Student: What chemical problem does this site pose for a nanobody?

Tutor: The target, the molybdopterin synthase sulfur carrier subunit from Alphaproteobacteria, presents aromatic and aliphatic side chains among strands and loops. A binder must cover these greasy surfaces while satisfying nearby backbone groups that need hydrogen bonds. All structures and binding outcomes here are computational estimates, and none has been measured.

Student: The target sequence is: MIRVEVNMHGNLRRFLPDGVGSIQLDLPDGTTVINVIDSLSAEHEVWLASIGDMVVPLSAEVKDGAELNFFPYLEGG

The starting nanobody is: QVQLVESGGGSVQAGGSLRLSCAASGYISSNTLIAWFRQAPGKGDERVAVIAPSVDRTNYADSVKGRFTISQDNAKNTVYLQMNSLKPEDTALYYCASGDVGAPDREFENWGQGTQVTVSS

The two are predicted to dock like this:
């Protein structure tokens, strides 16, 4: 099991309980960024993801203690 | 700092196409964003397309979706805007800018001088 922080930016906060900006998750080893997005029912809503200060592909593996940030598609949707 | 130079603007009849280029030099990081903006006379700036070069992901304004395509050539550090099915309302000064994904209220700080696109009916 890994423990990760997920920060939802902008209108993505609607996918977290109570509309909070962040949540802590306990996830299986080998979980990828896209797996996390899907578990939050935010598929098709996340444009970019970062781990810490580094933008990563959605296929990237998430490690224990990671700080994930999810960003929405920009205005016009 | 990133330095940006636009080219490819011009005049075209409605329904036509143009391809703009944005040559980037200087430091590009994994969280750098490159965007095309436009400013029509009497209007504010509109962000029309954005690319995250490190992951090759894009985003479009609804007003251009399906007609414009932002892309990149990694070997040339160049970002393109392919503009198809052009309309008179697409007439504007087009410019590219760079920003950082982590700075939303200051997303784009490095700006080119712009290239004029004029679409006549």
């Amino acid at each position: 099991m890994i423990r990760v922080e997920v920060n939802m930016h902008g209108n993505l906060r609607r996918f977290l309980p109570d509309g909070v900006g962040s949540i802590q998750l306990d996830l299986p080893d080998g979980t990828t960024v896209i797996n996390v997005i899907d578990s939050l029912s935010a598929e098709h809503e996340v444009w970019l993801a970062s781990i810490g200060d580094m933008v990563v592909p959605l296929s990237a593996e998430v490690k224990d203690g990671a700080e994930l940030n999810f960003f929405p598609y920009l205005e016009g949707g | 700092q990133v330095q940006l130079v636009e080219s490819g603007g011009g005049s075209v009849q409605a329904g036509g196409s143009l391809r703009l280029s944005c040559a980037a030099s200087g430091y590009i990081s994994s969280n750098t964003l490159i965007a095309w903006f436009r400013q029509a006379p009497g209007k504010g700036d509109e962000r029309v397309a954005v690319i995250a070069p490190s992951v090759d992901r894009t985003n479009y304004a609804d007003s251009v979706k399906g007609r414009f395509t932002i892309s990149q050539d990694n070997a040339k550090n160049t970002v393109y805007l392919q503009m198809n099915s052009l309309k008179p309302e697409d007439t504007a000064l087009y410019y590219c800018a760079s920003g950082d994904v982590g700075a939303p209220d200051r997303e784009f700080e490095n700006w080119g001088q712009g290239t004029q696109v004029t679409v006549s009916s």

I number each chain sequentially, without an antibody scheme. Mutated positions are the binder's, and the residues they touch are the target's. Each mutant is built on and compared with the incumbent, the best design so far.

What about R57->W? This CDR2 arginine lies against W47 and L48, hydrogen bonding to Y73 and the W47 backbone.

Tutor: Predicted binding is far weaker, and no reliable pose emerges. Tryptophan probably cannot reproduce the polar reach of arginine's long, flexible side chain.

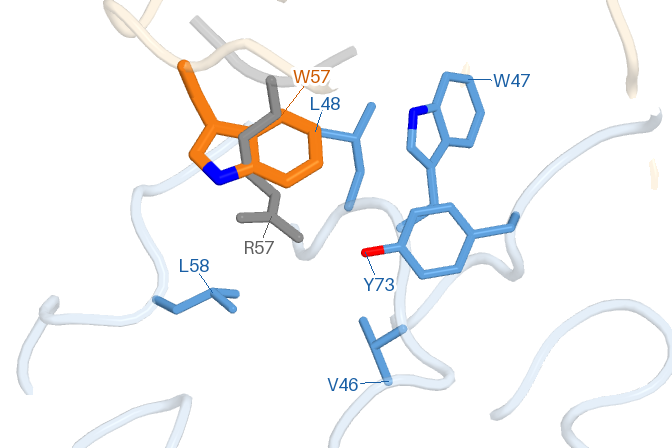
R57->W near target W47, L48 and Y73, with the old side chain gray, the new one orange and target residues blue. Only one of the repeated predictions is pictured each time, with dashes for its possible hydrogen bonds; a bond that most other predictions lack is treated as absent in the text.

Student: Suppose we combine N31->Y, S54->F, R57->L and V101->F. N31 in CDR1 bonds to the D53 backbone, S54 grazes target V55, R57 bonds as before, and V101 in CDR3 contacts L48, V55 and F71.

Tutor: This ranks far worse, with an uncertain pose. Lost hydrogen bonds or added bulk could be responsible.

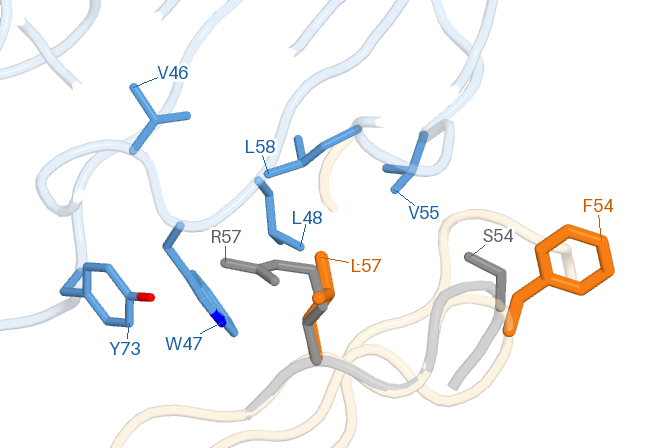
R57->L and S54->F overlaid near target W47, V55 and Y73.

Student: And I28->L, L33->A, A52->S and V101->P? I28 has no steady contact, L33 meets W47, A52 meets L48, and V101 sits by L48, V55 and F71.

Tutor: The predicted effect is strongly negative, and the binder cannot be placed reliably. Thinner hydrophobic cover over target W47 and L48 may matter, but no mutation can be singled out.

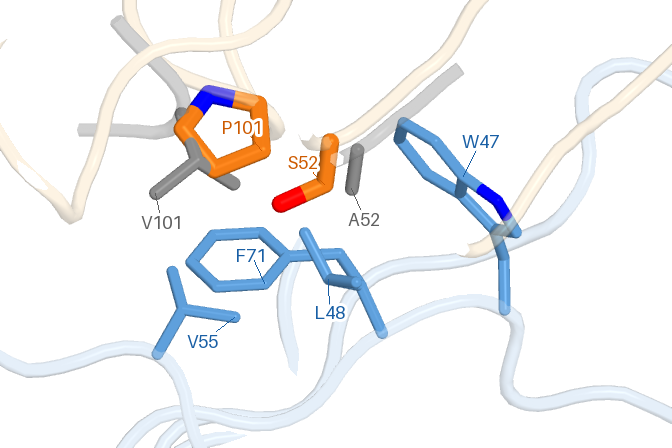
V101->P and A52->S near target W47, L48 and F71.

Student: How about N31->H, V55->W and N59->Y? N31 bonds to the D53 backbone, binder V55 rests on target V55, V56 and P57, and N59 touches W47, Y73 and L74.

Tutor: Predicted affinity decreases sharply, leaving no trustworthy pose. The larger rings may together crowd the interface.

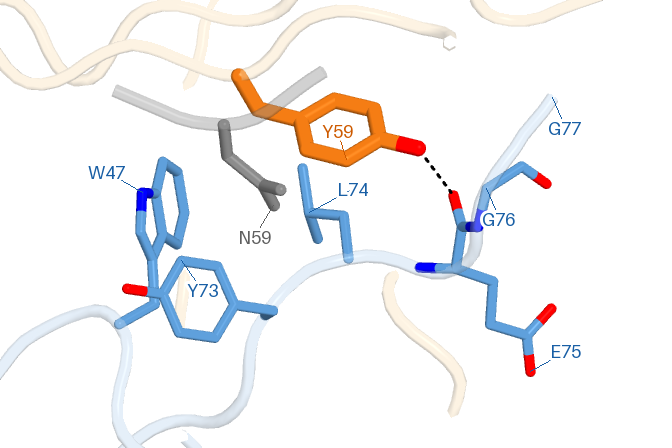
N59->Y near target W47, Y73 and L74.

Student: Take N59->T alone, at that CDR2 position against W47, Y73 and L74.

Tutor: It ranks better and becomes the incumbent. Threonine keeps those neighbors and adds a hydrogen bond to the L74 backbone, which its short hydroxyl side chain seems well placed to reach. Binder D62 also bonds to the G76 backbone and binder R106 meets F71, while R57 leaves L48.

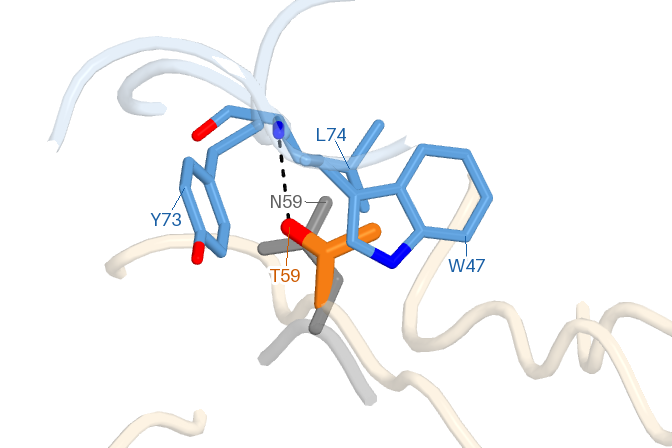
N59->T beside target W47, Y73 and L74.

Student: What does G102->V do? This CDR3 glycine only brushes D53.

Tutor: It is predicted to weaken binding. Valine makes fuller contact with D53, but a greasy group is a poor partner for a carboxylate, and the loop may need glycine's flexibility.

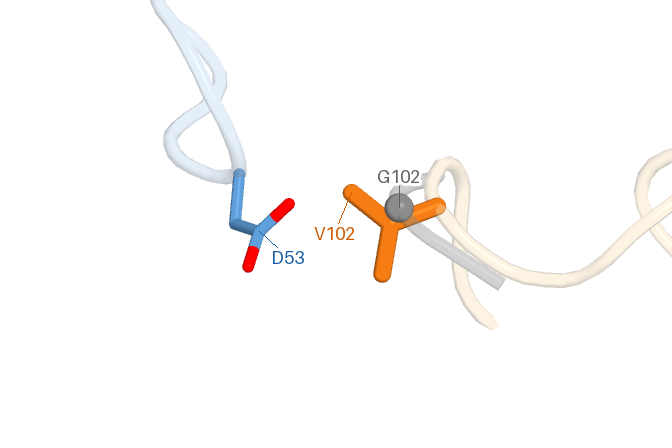
G102->V beside target D53.

Student: And R57->L by itself? The arginine still lies on W47, bonding to its backbone and to Y73.

Tutor: Predicted binding is much weaker, with no dependable pose. Leucine, like tryptophan, offers hydrophobic surface, so the missing ingredient is probably arginine's hydrogen-bonding tip.

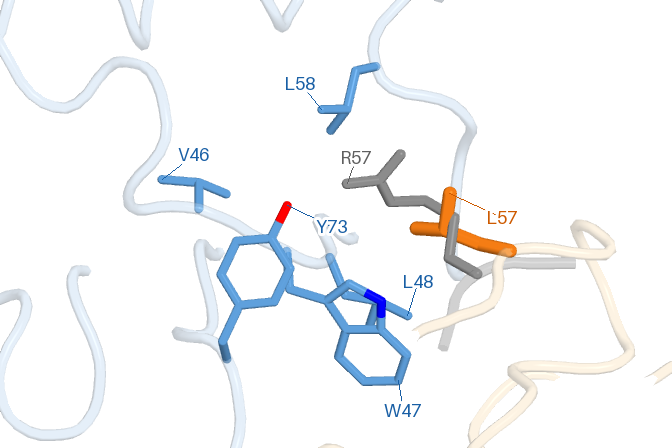
R57->L near target V46, W47 and Y73.

Student: What about V101->P alone? In the incumbent, this valine touches target V55 and F71.

Tutor: Predicted affinity increases, and we carry it forward. Proline sits against L48 and F71, although binder R106 loses F71. Its compact ring may fit this hydrophobic patch while stiffening CDR3. The earlier combination containing it therefore probably suffered from the accompanying mutations.

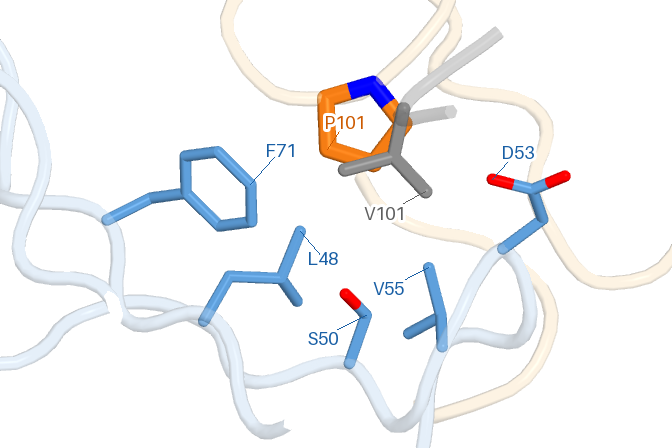
V101->P near target L48, V55 and F71.

Student: Then P101->L, replacing that ring against L48 and F71?

Tutor: It ranks worse. Leucine keeps both contacts and adds target V55, and binder R57 gains a bond to the V46 backbone. The contacts don't explain the decline, but lost rigidity might.

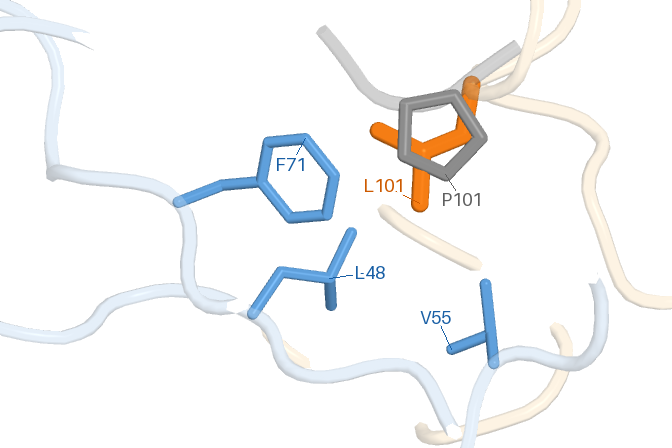
P101->L near target L48, V55 and F71.

Student: Consider I28->L, L33->I, T58->M and T59->S. I28 lacks steady contact, L33 touches W47, and T58's backbone bonds to W47. T59 contacts W47, Y73 and L74, bonding to the L74 backbone.

Tutor: The predicted effect is positive, making this the incumbent. L28 stays free of the target, I33 keeps W47, and S59 retains the L74 bond with less packing. M58 only skims W47 and Y73, while R57's backbone now bonds to W47. This mutant alone cannot apportion the credit.

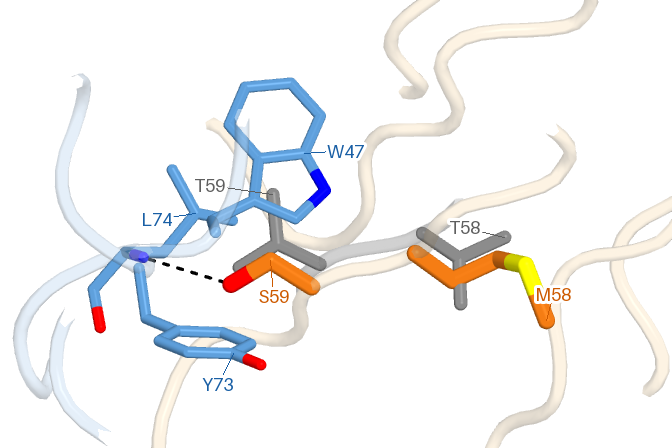
T59->S and T58->M near target W47, Y73 and L74.

Student: What if we revert with I33->L, where isoleucine lies against W47?

Tutor: Predicted binding is weaker. Leucine still touches W47, and binder M58 gains a backbone bond to it. Isoleucine does help here, then, perhaps because its branching fits the indole or steadies the binder's own strand.

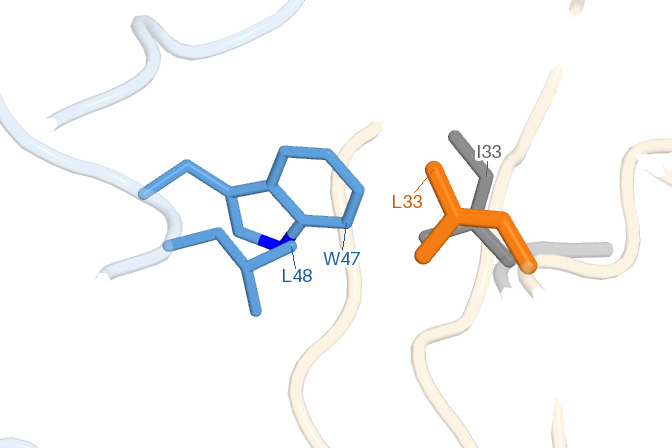
I33->L near target W47 and L48.

Student: How do S30->A, N31->G and S59->L fare? S30 grazes M54 and V55, and N31 touches D53 and bonds to its backbone. S59 meets W47 and Y73 and bonds to the L74 backbone.

Tutor: They rank far worse. A30 and G31 make only glancing contact, and L59 keeps W47 and Y73. The D53 and L74 bonds vanish, as does the bond from R57's backbone to W47. Those combined polar losses are a plausible cause.

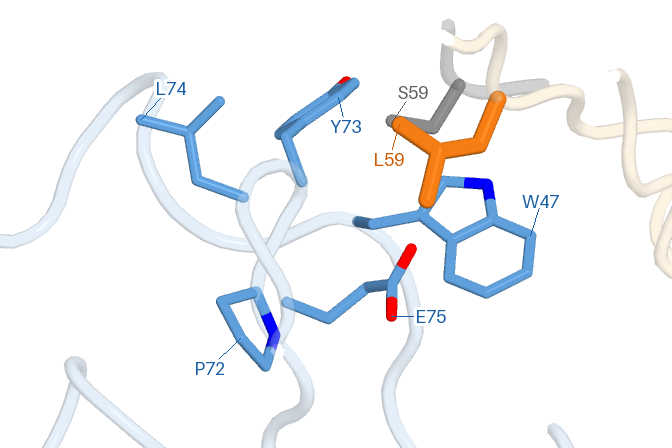
S59->L near target W47, Y73 and L74.

Student: And S30->V, S54->R, V55->G and G102->R? S30 skims M54 and V55, S54 skims V55, and G102 skims F71. Binder V55 covers target V55, V56 and P57.

Tutor: Predicted affinity decreases greatly, and the pose is unresolved. Removing valine's cover while placing charges near greasy surfaces may contribute, though neither is isolated.

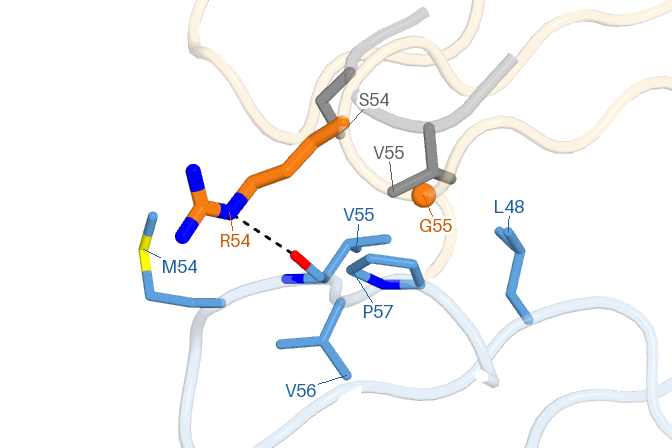
V55->G and S54->R near target V55, V56 and P57.

Student: Take M58->I, P101->V and G102->Y. M58 brushes W47 and Y73, P101 contacts L48 and F71, and G102 brushes F71.

Tutor: The predicted effect is strongly negative. I58 and V101 keep similar contacts, while Y102 lies on F71 and bonds to S50 and the G52 backbone. However, binder S59 loses W47, as does R57's backbone. Reshaping CDR3 may unsettle CDR2, outweighing the new bonds.

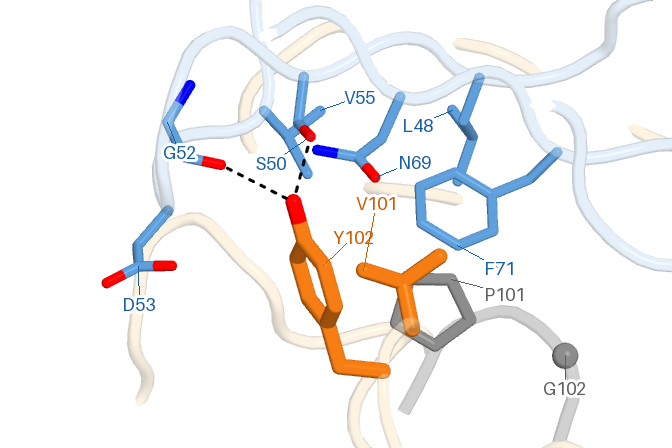
G102->Y and P101->V overlaid near target L48, S50, G52 and F71.

Student: What about S59->T? Serine touches W47 and Y73 and bonds to the L74 backbone.

Tutor: It ranks about the same, so serine stays. Threonine keeps the bond and adds packing with L74, while R57 trades its backbone bond to W47 for contact with L48. Either small hydroxyl side chain seems to serve.

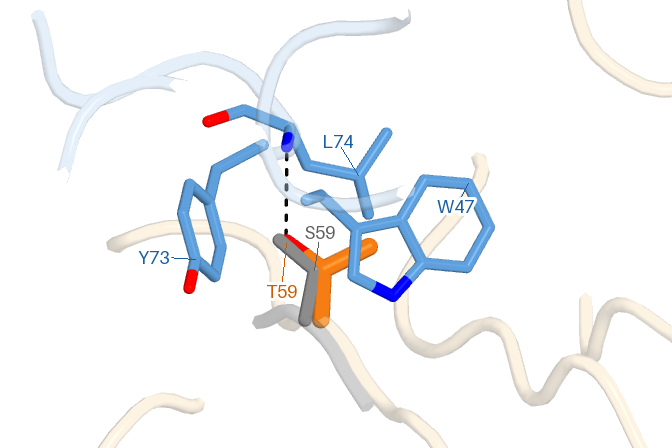
S59->T beside target W47, Y73 and L74.

Student: And S29->D and T32->K in CDR1, with P104->R in CDR3? None has a steady target contact.

Tutor: Together they are predicted to strengthen binding, giving a new incumbent. The replacements make no steady contact either, although binder N31 gains M54. Loop shape or electrostatics might be involved, but the contacts offer little explanation.

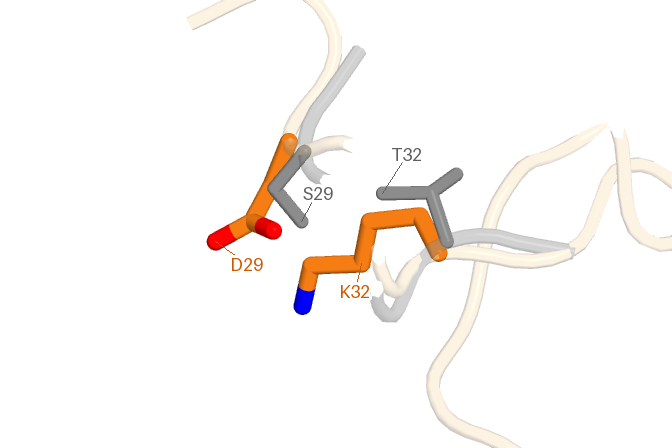
S29->D and T32->K, with no target residue close enough to draw.

Student: How about S30->E? That serine now has no lasting contact.

Tutor: Predicted affinity is essentially unchanged, and the incumbent stands. Glutamate doesn't engage the target either, so it probably faces solvent.

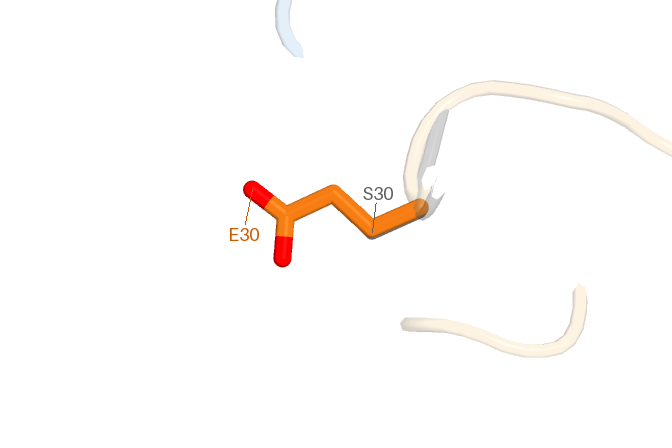
S30->E, with no target residue close enough to draw.

Student: Which design is best overall?

Tutor: The one carrying I28->L, S29->D, T32->K, L33->I, T58->M, N59->S, V101->P and P104->R. It ranks far better than the start, and its predicted interface is confident.

Its sequence is: QVQLVESGGGSVQAGGSLRLSCAASGYLDSNKIIAWFRQAPGKGDERVAVIAPSVDRMSYADSVKGRFTISQDNAKNTVYLQMNSLKPEDTALYYCASGDPGARDREFENWGQGTQVTVSS

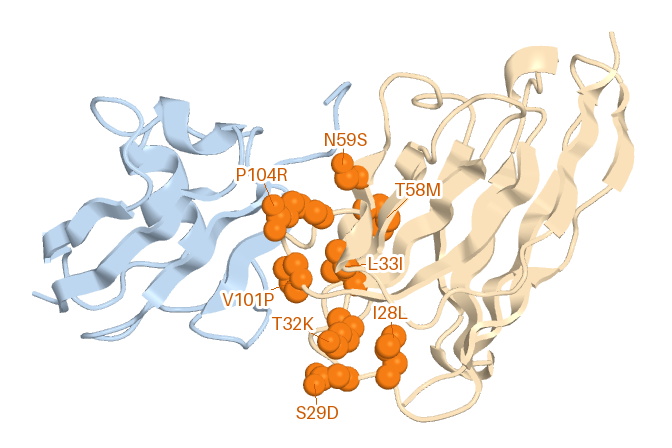
The final complex, with target pale blue, binder pale orange and side chains differing from the start as orange spheres.

Student: What does this target want from a binder?

Tutor: The predictions favor hydrophobic cover around target W47, combined with hydrogen bonds to nearby backbone. Binder R57 lies along W47 and L58, bonding to Y73 and the V46 and W47 backbones. Position 59 suits serine or threonine, reaching the L74 backbone. Isoleucine at 33 is preferred against W47, and proline at 101 against L48 and F71.

Supporting contacts, never varied alone, come from binder R47 and V50 on L74, A52 on L48, and V55 on the target's V55 to P57 stretch. Binder N31 now bonds to the target's V55 backbone.

The predictions argue against hydrophobic replacements for R57 and, less cleanly, against large side chains at 59 or anything bulkier than glycine at 102. Extra contacts alone are no reason to expect stronger binding.